The surface this minibinder covers on its target, a bacterial ferredoxin, has a hydrophobic patch on a short helix at its center. Beside it lie a loop of mostly small residues with exposed backbone and a stretch rich in aspartate.

The target sequence: MRVEADQPKCVASGQCVLAAPDVFDQDDDGIVVVLDDHPEESMHDDVREAAAICPAAAIRLADK

The 81-residue starting binder: SRNEIFEITKLALRPMIVKLMKYEFSKELEELLEEAKEADSFKDLMELFEELAELAEKVEDIGPKFMKVLNFQMRRVKANQ

Folding the sequences together gives this model.
């Protein structure tokens, strides 16, 4: 799984950070930072939740 | 715009309350969740986030990033009041 964030779309809700705190963080403006763009399988459910709950749909997931 | 910021911030409130409820369910959190539905001003949001912060301080297992996210939301609300 590869994780990308569309930072221009991010609205600083912080929901991805709460859902997957080992994969996402936020900067001083609340904008998403991807900490781990190839997370271990054990984190995949949390990462999928983060992408689903993001109100701006700023998180993209790919199998590659 | 301030209207977009209000709506986005209001949208963050319920998921944060629900997240805290998963660690420690309480009548106070249930009431907070219902009050969040009726928030219609930045003042309302600030009061709700402050109550959430007080409740969250009692739940150490939720992790340090919960307060980081919460504090950012409160700063944004204060800047837009």
């Amino acid at each position: 799984m590869r994780v990308e964030a569309d930072q221009p779309k991010c609205v600083a809700s912080g929901q991805c950070v709460l859902a997957a705190p080992d994969v996402f963080d936020q900067d001083d403006d609340g904008i998403v930072v991807v900490l781990d763009d190839h997370p271990e399988e054990s984190m995949h459910d949390d990462v999928r939740e983060a992408a689903a709950i993001c109100p701006a749909a700023a998180i993209r997931l790919a199998d590659k | 715009s301030r209207n977009e910021i209000f709506e986005i911030t209001k949208l963050a409130l319920r998921p944060m309350i629900v997240k805290l409820m998963k660690y420690e369910f309480s009548k106070e959190l249930e009431e907070l969740l219902e009050e969040a539905k009726e928030a219609d001003s930045f003042k309302d949001l600030m009061e709700l986030f402050e109550e959430l912060a007080e409740l969250a301080e009692k739940v150490e297992d939720i992790g340090p990033k919960f307060m980081k996210v919460l504090n950012f939301q409160m700063r944004r609300v204060k800047a837009n009041q």

At the outset, binder helix 1 lies against target V11, Q15, L18 and I53. Helix 4 reaches from target P21 and D25, across V17 and L18, to the loop containing A12 and S13. Each step mutates the running best and is compared with it. Nothing here is measured: both the structures and the outcomes come from computational prediction.

## Step 1: E7A+E38G

Q: Does E7A+E38G compromise binding?

A: No, binding is predicted to stay intact. Binder positions 7, in helix 1, and 38, in helix 2, have no lasting contact with the target before or after losing their glutamates. With nothing gained, the starting design remains the running best.

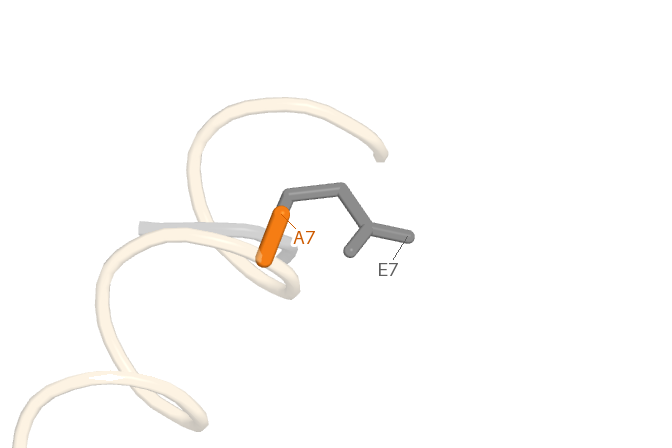
E7A, with no target residue near enough to draw; close-ups show the old side chain in gray, the new one in orange and target residues in blue. The close-ups each come from a single predicted structure, whose polar contacts are dashed; the discussion ignores those that don't recur across predictions.

## Step 2: F66M

Q: Tighter or looser binding after F66M?

A: Looser, by prediction, so F66 stays. Both side chains rest against target L18 from helix 4, but with methionine, neighboring binder K65 loses its contact with target V17 and its hydrogen bonds to the P21 and F24 backbone. A rigid ring may brace this region better than a flexible chain.

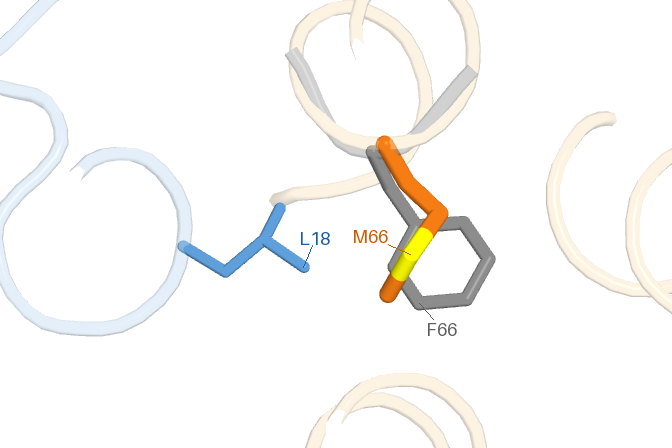
F66M beside target L18.

## Step 3: P15G

Q: Would P15G make the binder better?

A: Probably, yes, and it is carried forward. The proline in helix 1 sits against target Q15 and I53, whereas glycine only grazes Q15. Meanwhile, binder I8 gains contact with target S13. Proline lacks the backbone NH that a helix uses for hydrogen bonding, so removing it may let helix 1 settle more comfortably.

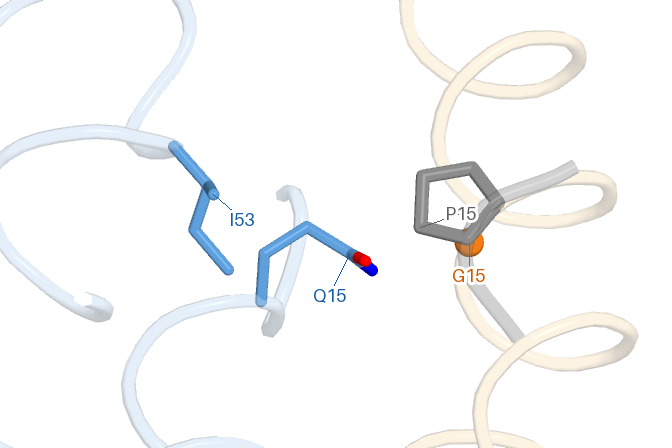
P15G with target Q15 and I53.

## Step 4: A12S

Q: Does the binder mutation A12S compromise binding?

A: Yes, predicted binding suffers, and alanine stays. This helix 1 alanine lightly brushes target S13 and Q15. Serine adds a hydrogen bond to the S13 backbone, and binder L11 reaches target Q15, but binder F66 loses target L18. The new bond may come at the price of shifting the binder.

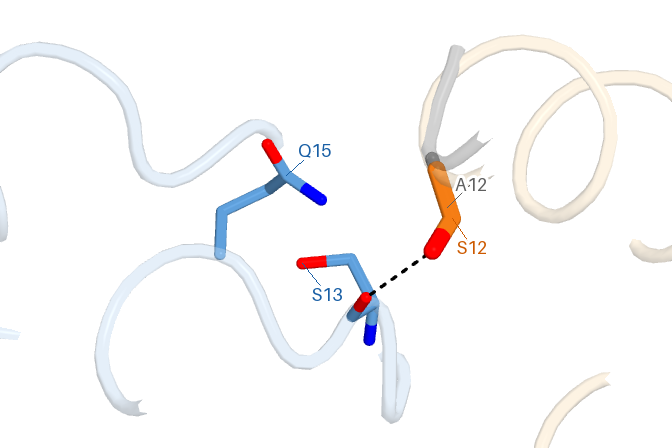
Binder A12S near target S13 and Q15.

## Step 5: K65L

Q: Tighter or looser binding after K65L?

A: Far looser, the prediction says, so K65 is retained. From helix 4, the lysine lies along target V17, P21 and D25, hydrogen-bonds to the P21 and F24 backbone, and forms a salt bridge with D25. With leucine, the binder cannot be placed reliably. The likely cause is the missing charged tip, which suits both backbone oxygens and an acidic side chain.

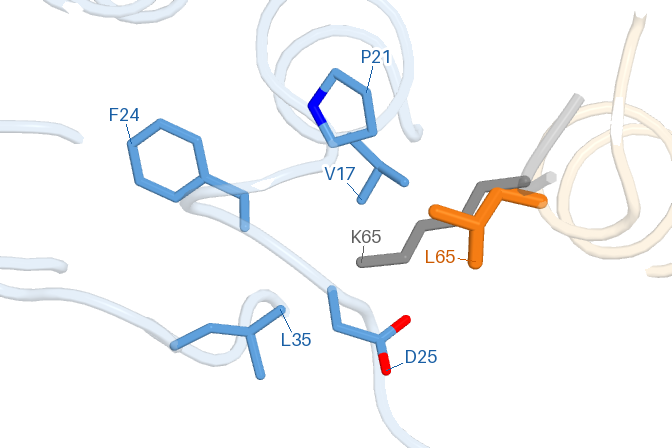
K65L among target V17, P21, F24, D25 and L35.

## Step 6: M16K

Q: Would M16K make the binder better?

A: Probably not; it looks far worse and is dropped. The helix 1 methionine leans on target L18. Lysine keeps that contact and adds hydrogen bonds to target Q15 and the S13 backbone, while binder I8 loses S13. Partly burying a charge beside a leucine may cost more than those bonds repay.

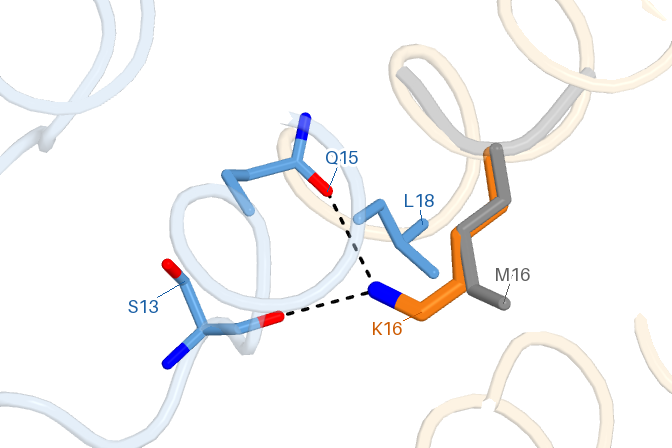
M16K with target S13, Q15 and L18.

## Step 7: F66Y

Q: Can you tell me if F66Y compromises binding?

A: Predicted binding is intact, though no better, so F66 remains. Tyrosine meets target L18 as phenylalanine does. Since methionine fares worse here, the aromatic ring seems to be the useful feature.

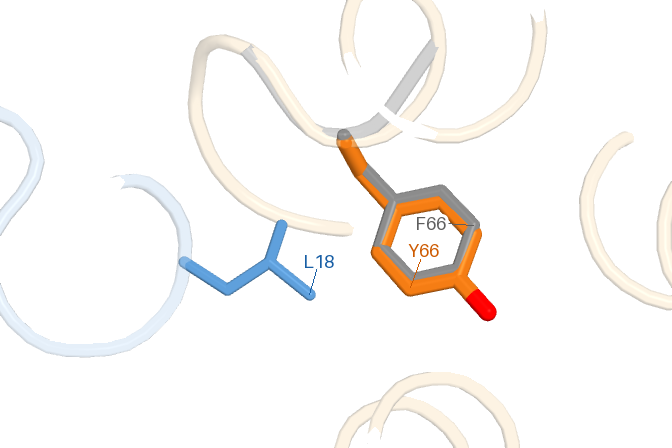
F66Y next to target L18.

## Step 8: L11F

Q: Tighter or looser binding after L11F?

A: Tighter, as modelled, and F11 joins the running best. Leucine at this helix 1 position touches only target P55, while phenylalanine also reaches Q15 and I53. The broader ring plausibly covers more of this largely nonpolar surface.

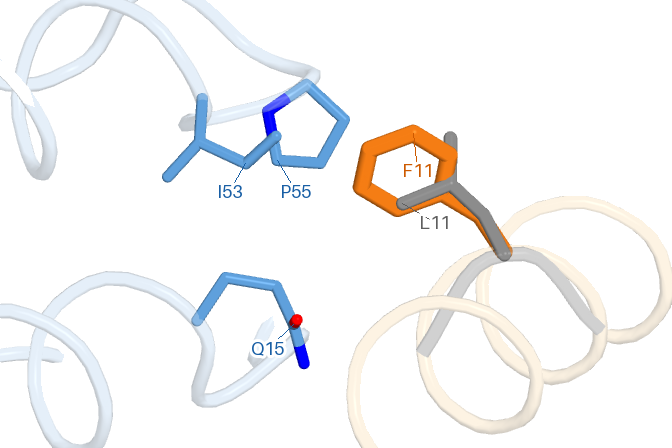
L11F with target Q15, I53 and P55.

## Step 9: R76Y

Q: Would R76Y make the binder better?

A: Probably not; it looks much worse, so R76 stays. The helix 4 arginine rests on target A12 and hydrogen-bonds to the V11 and A12 backbone. Tyrosine keeps only the packing, and the binder's own A12 loses contact with target S13. Arginine's long reach and hydrogen-bond donors appear well matched to this exposed loop.

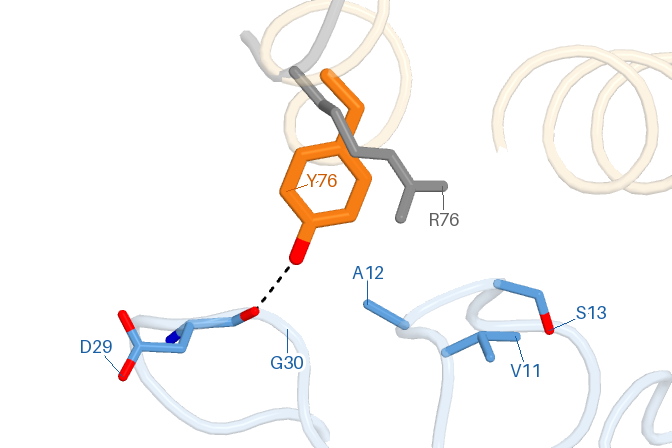
R76Y with target V11, A12, S13, D29 and G30.

## Step 10: T9I

Q: Does T9I compromise binding?

A: No, computed binding is about the same. Neither threonine nor isoleucine engages the target consistently from this spot in helix 1, and the running best keeps T9.

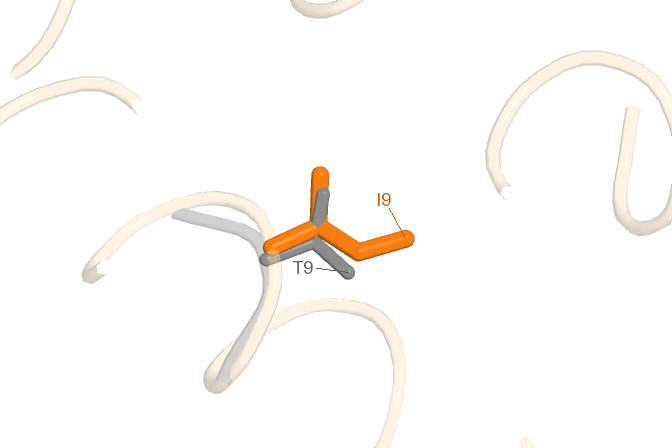
T9I, with no target residue close enough to show.

## Step 11: G15A+F72A

Q: Tighter or looser binding after G15A+F72A?

A: Looser, by prediction, and neither is kept. In helix 1, alanine makes fuller contact with target Q15 than glycine does. In helix 4, removing the F72 ring gives up target A12, D29 and G30, leaving a faint touch on Q26. Binder F11 and A12 also lose target Q15 and S13, respectively, and binder K68 loses its hydrogen bond to the Q26 backbone. The missing ring is a plausible cause, but either mutation could contribute.

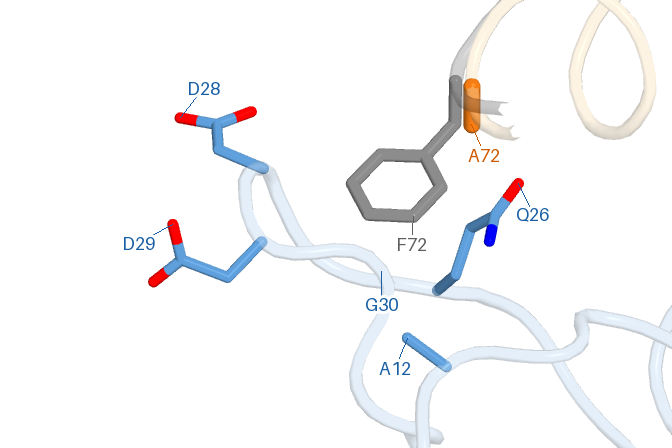
F72A with target A12, Q26, D28, D29 and G30.

## Step 12: V69H

Q: Would V69H make the binder better?

A: Probably not; it looks far worse, and valine stays. V69, in helix 4, nestles against target G14, V17 and L18. Histidine keeps G14 and hydrogen-bonds to Q26 and the S13 backbone, but leaves V17 and L18. Binder K65 loses its salt bridge to target D25, and binder Q73 its bond to S13. A larger, polar ring probably fits this hydrophobic spot poorly and displaces its neighbors.

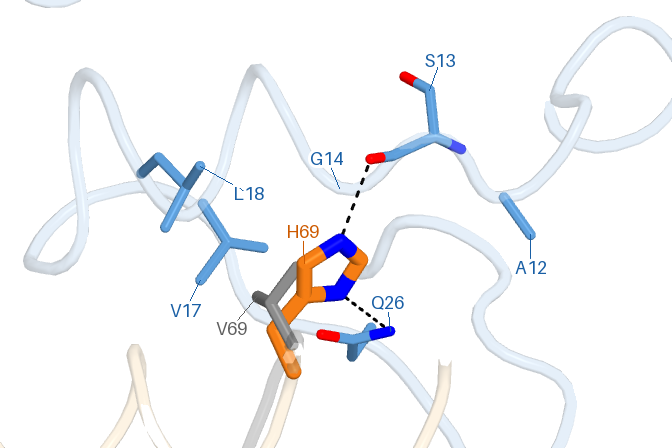
V69H among target A12, S13, G14, V17, L18 and Q26.

## Step 13: Q73N

Q: Is binding compromised by Q73N?

A: Yes, it is predicted to weaken, so Q73 remains. From helix 4, glutamine hydrogen-bonds to the backbone of target A12 and S13, which asparagine hardly reaches. The amide is the same but the chain is one carbon shorter, suggesting that length matters.

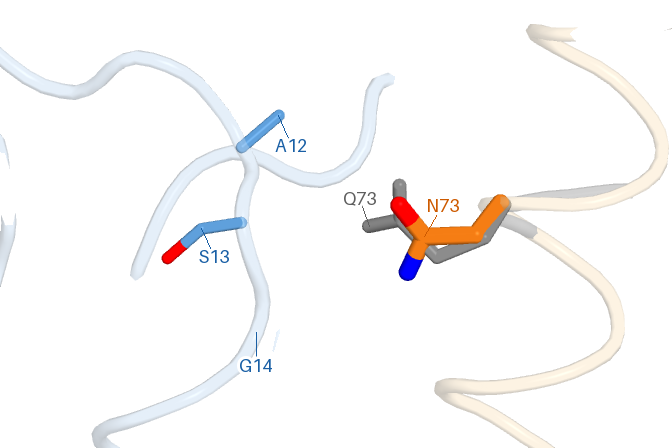
Q73N beside target A12, S13 and G14.

## Step 14: I17V+K43D

Q: Tighter or looser binding after I17V+K43D?

A: Neither, really, in the prediction, and the pair is left behind. Binder positions 17, in helix 1, and 43, in helix 3, make no persistent target contact in either form. Binder K65 picks up packing against target D25, without evident benefit.

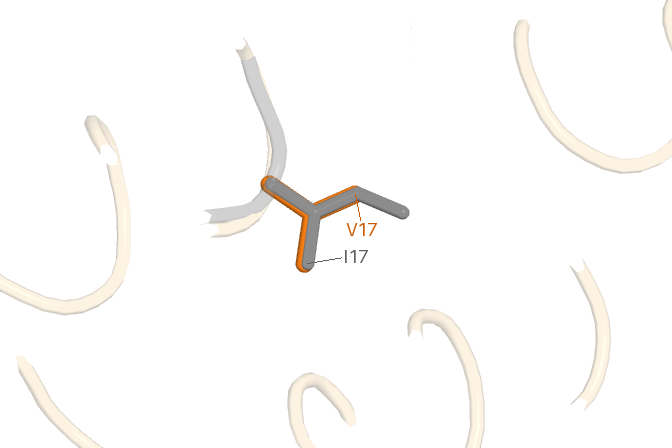
I17V, with no target residue near enough to appear.

## Step 15: E24G+G63H

Q: Would E24G+G63H make the binder better?

A: Probably, yes, and both enter the running best. Both lie in binder loops. H63 settles against target P21, where glycine has no stable contact, while position 24 stays unengaged. Binder K19 trades its hydrogen bond to the target L18 backbone for a salt bridge with E49, and binder K65 gains packing on D25. The histidine may usefully extend the interface, and removing a glutamate may suit an acidic target, but their effects cannot be separated.

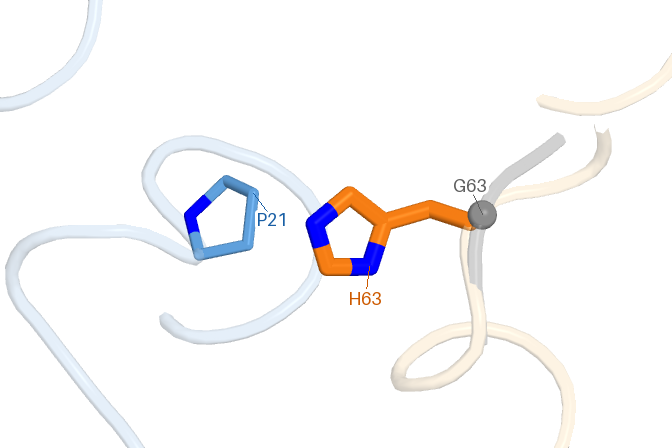
G63H next to target P21.

## Step 16: F72N+R76V

Q: Does F72N+R76V compromise binding?

A: Yes, modelled binding is weaker, and both helix 4 mutations are dropped. F72 covers target A12, D29 and G30, whereas asparagine only skims Q26 and G30. Valine gives up R76's hydrogen bonds to the target V11 and A12 backbone. Binder K19 also loses its salt bridge to target E49, and binder Q73 its bond to S13. Together, the shorter side chains seem to leave these target loops poorly held.

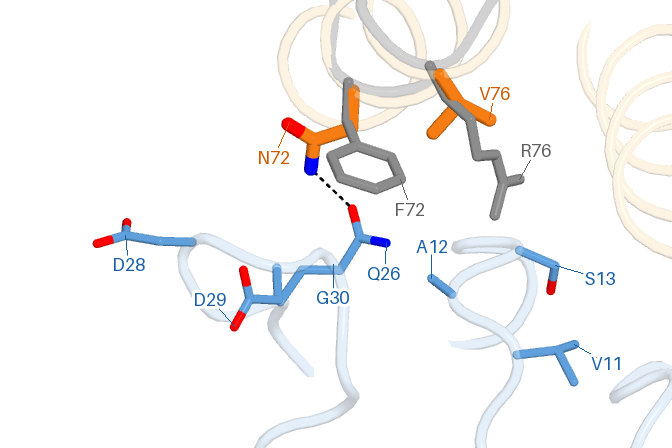
F72N+R76V with target V11, A12, S13, Q26, D28, D29 and G30.

## The resulting design

The overall best carries L11F+P15G+E24G+G63H. It is predicted to be far better than the start, and its interface is modelled with confidence.

Its sequence: SRNEIFEITKFALRGMIVKLMKYGFSKELEELLEEAKEADSFKDLMELFEELAELAEKVEDIHPKFMKVLNFQMRRVKANQ

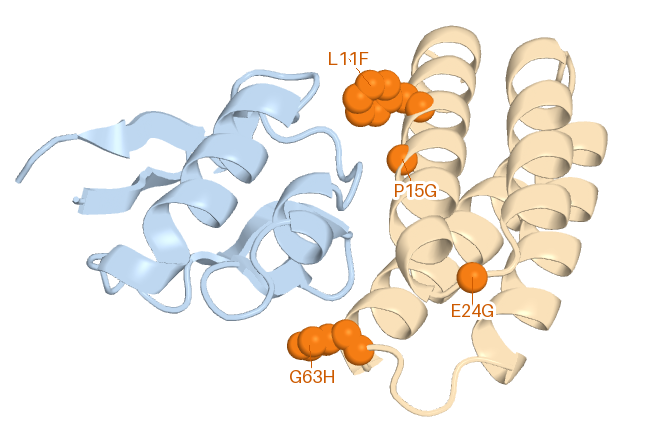
The final complex, with the target in pale blue, the binder in pale orange and side chains that differ from the start as orange spheres.

## What this ferredoxin wants

At the center, the predictions favor nonpolar cover for target L18: methionine at binder position 16, an aromatic ring at 66 and a compact valine at 69. Farther out, they favor phenylalanine at 11, spanning target Q15, I53 and P55, and glycine over proline at 15. Binder F72 and H63 also look useful, though neither is tested alone.

Around that center, they favor long polar side chains that reach the target's backbone: binder K65 for P21 and F24, with a salt bridge to D25, and binder Q73 and R76 for the loop from V11 to S13. Binder K68 and K19 pair with target D25 and E49, but are never mutated.

The predictions argue against shortening or replacing the donors at binder positions 65, 73 and 76, and against polar substitutions at 12, 16 and 69, where new hydrogen bonds come with lost packing and a worse design.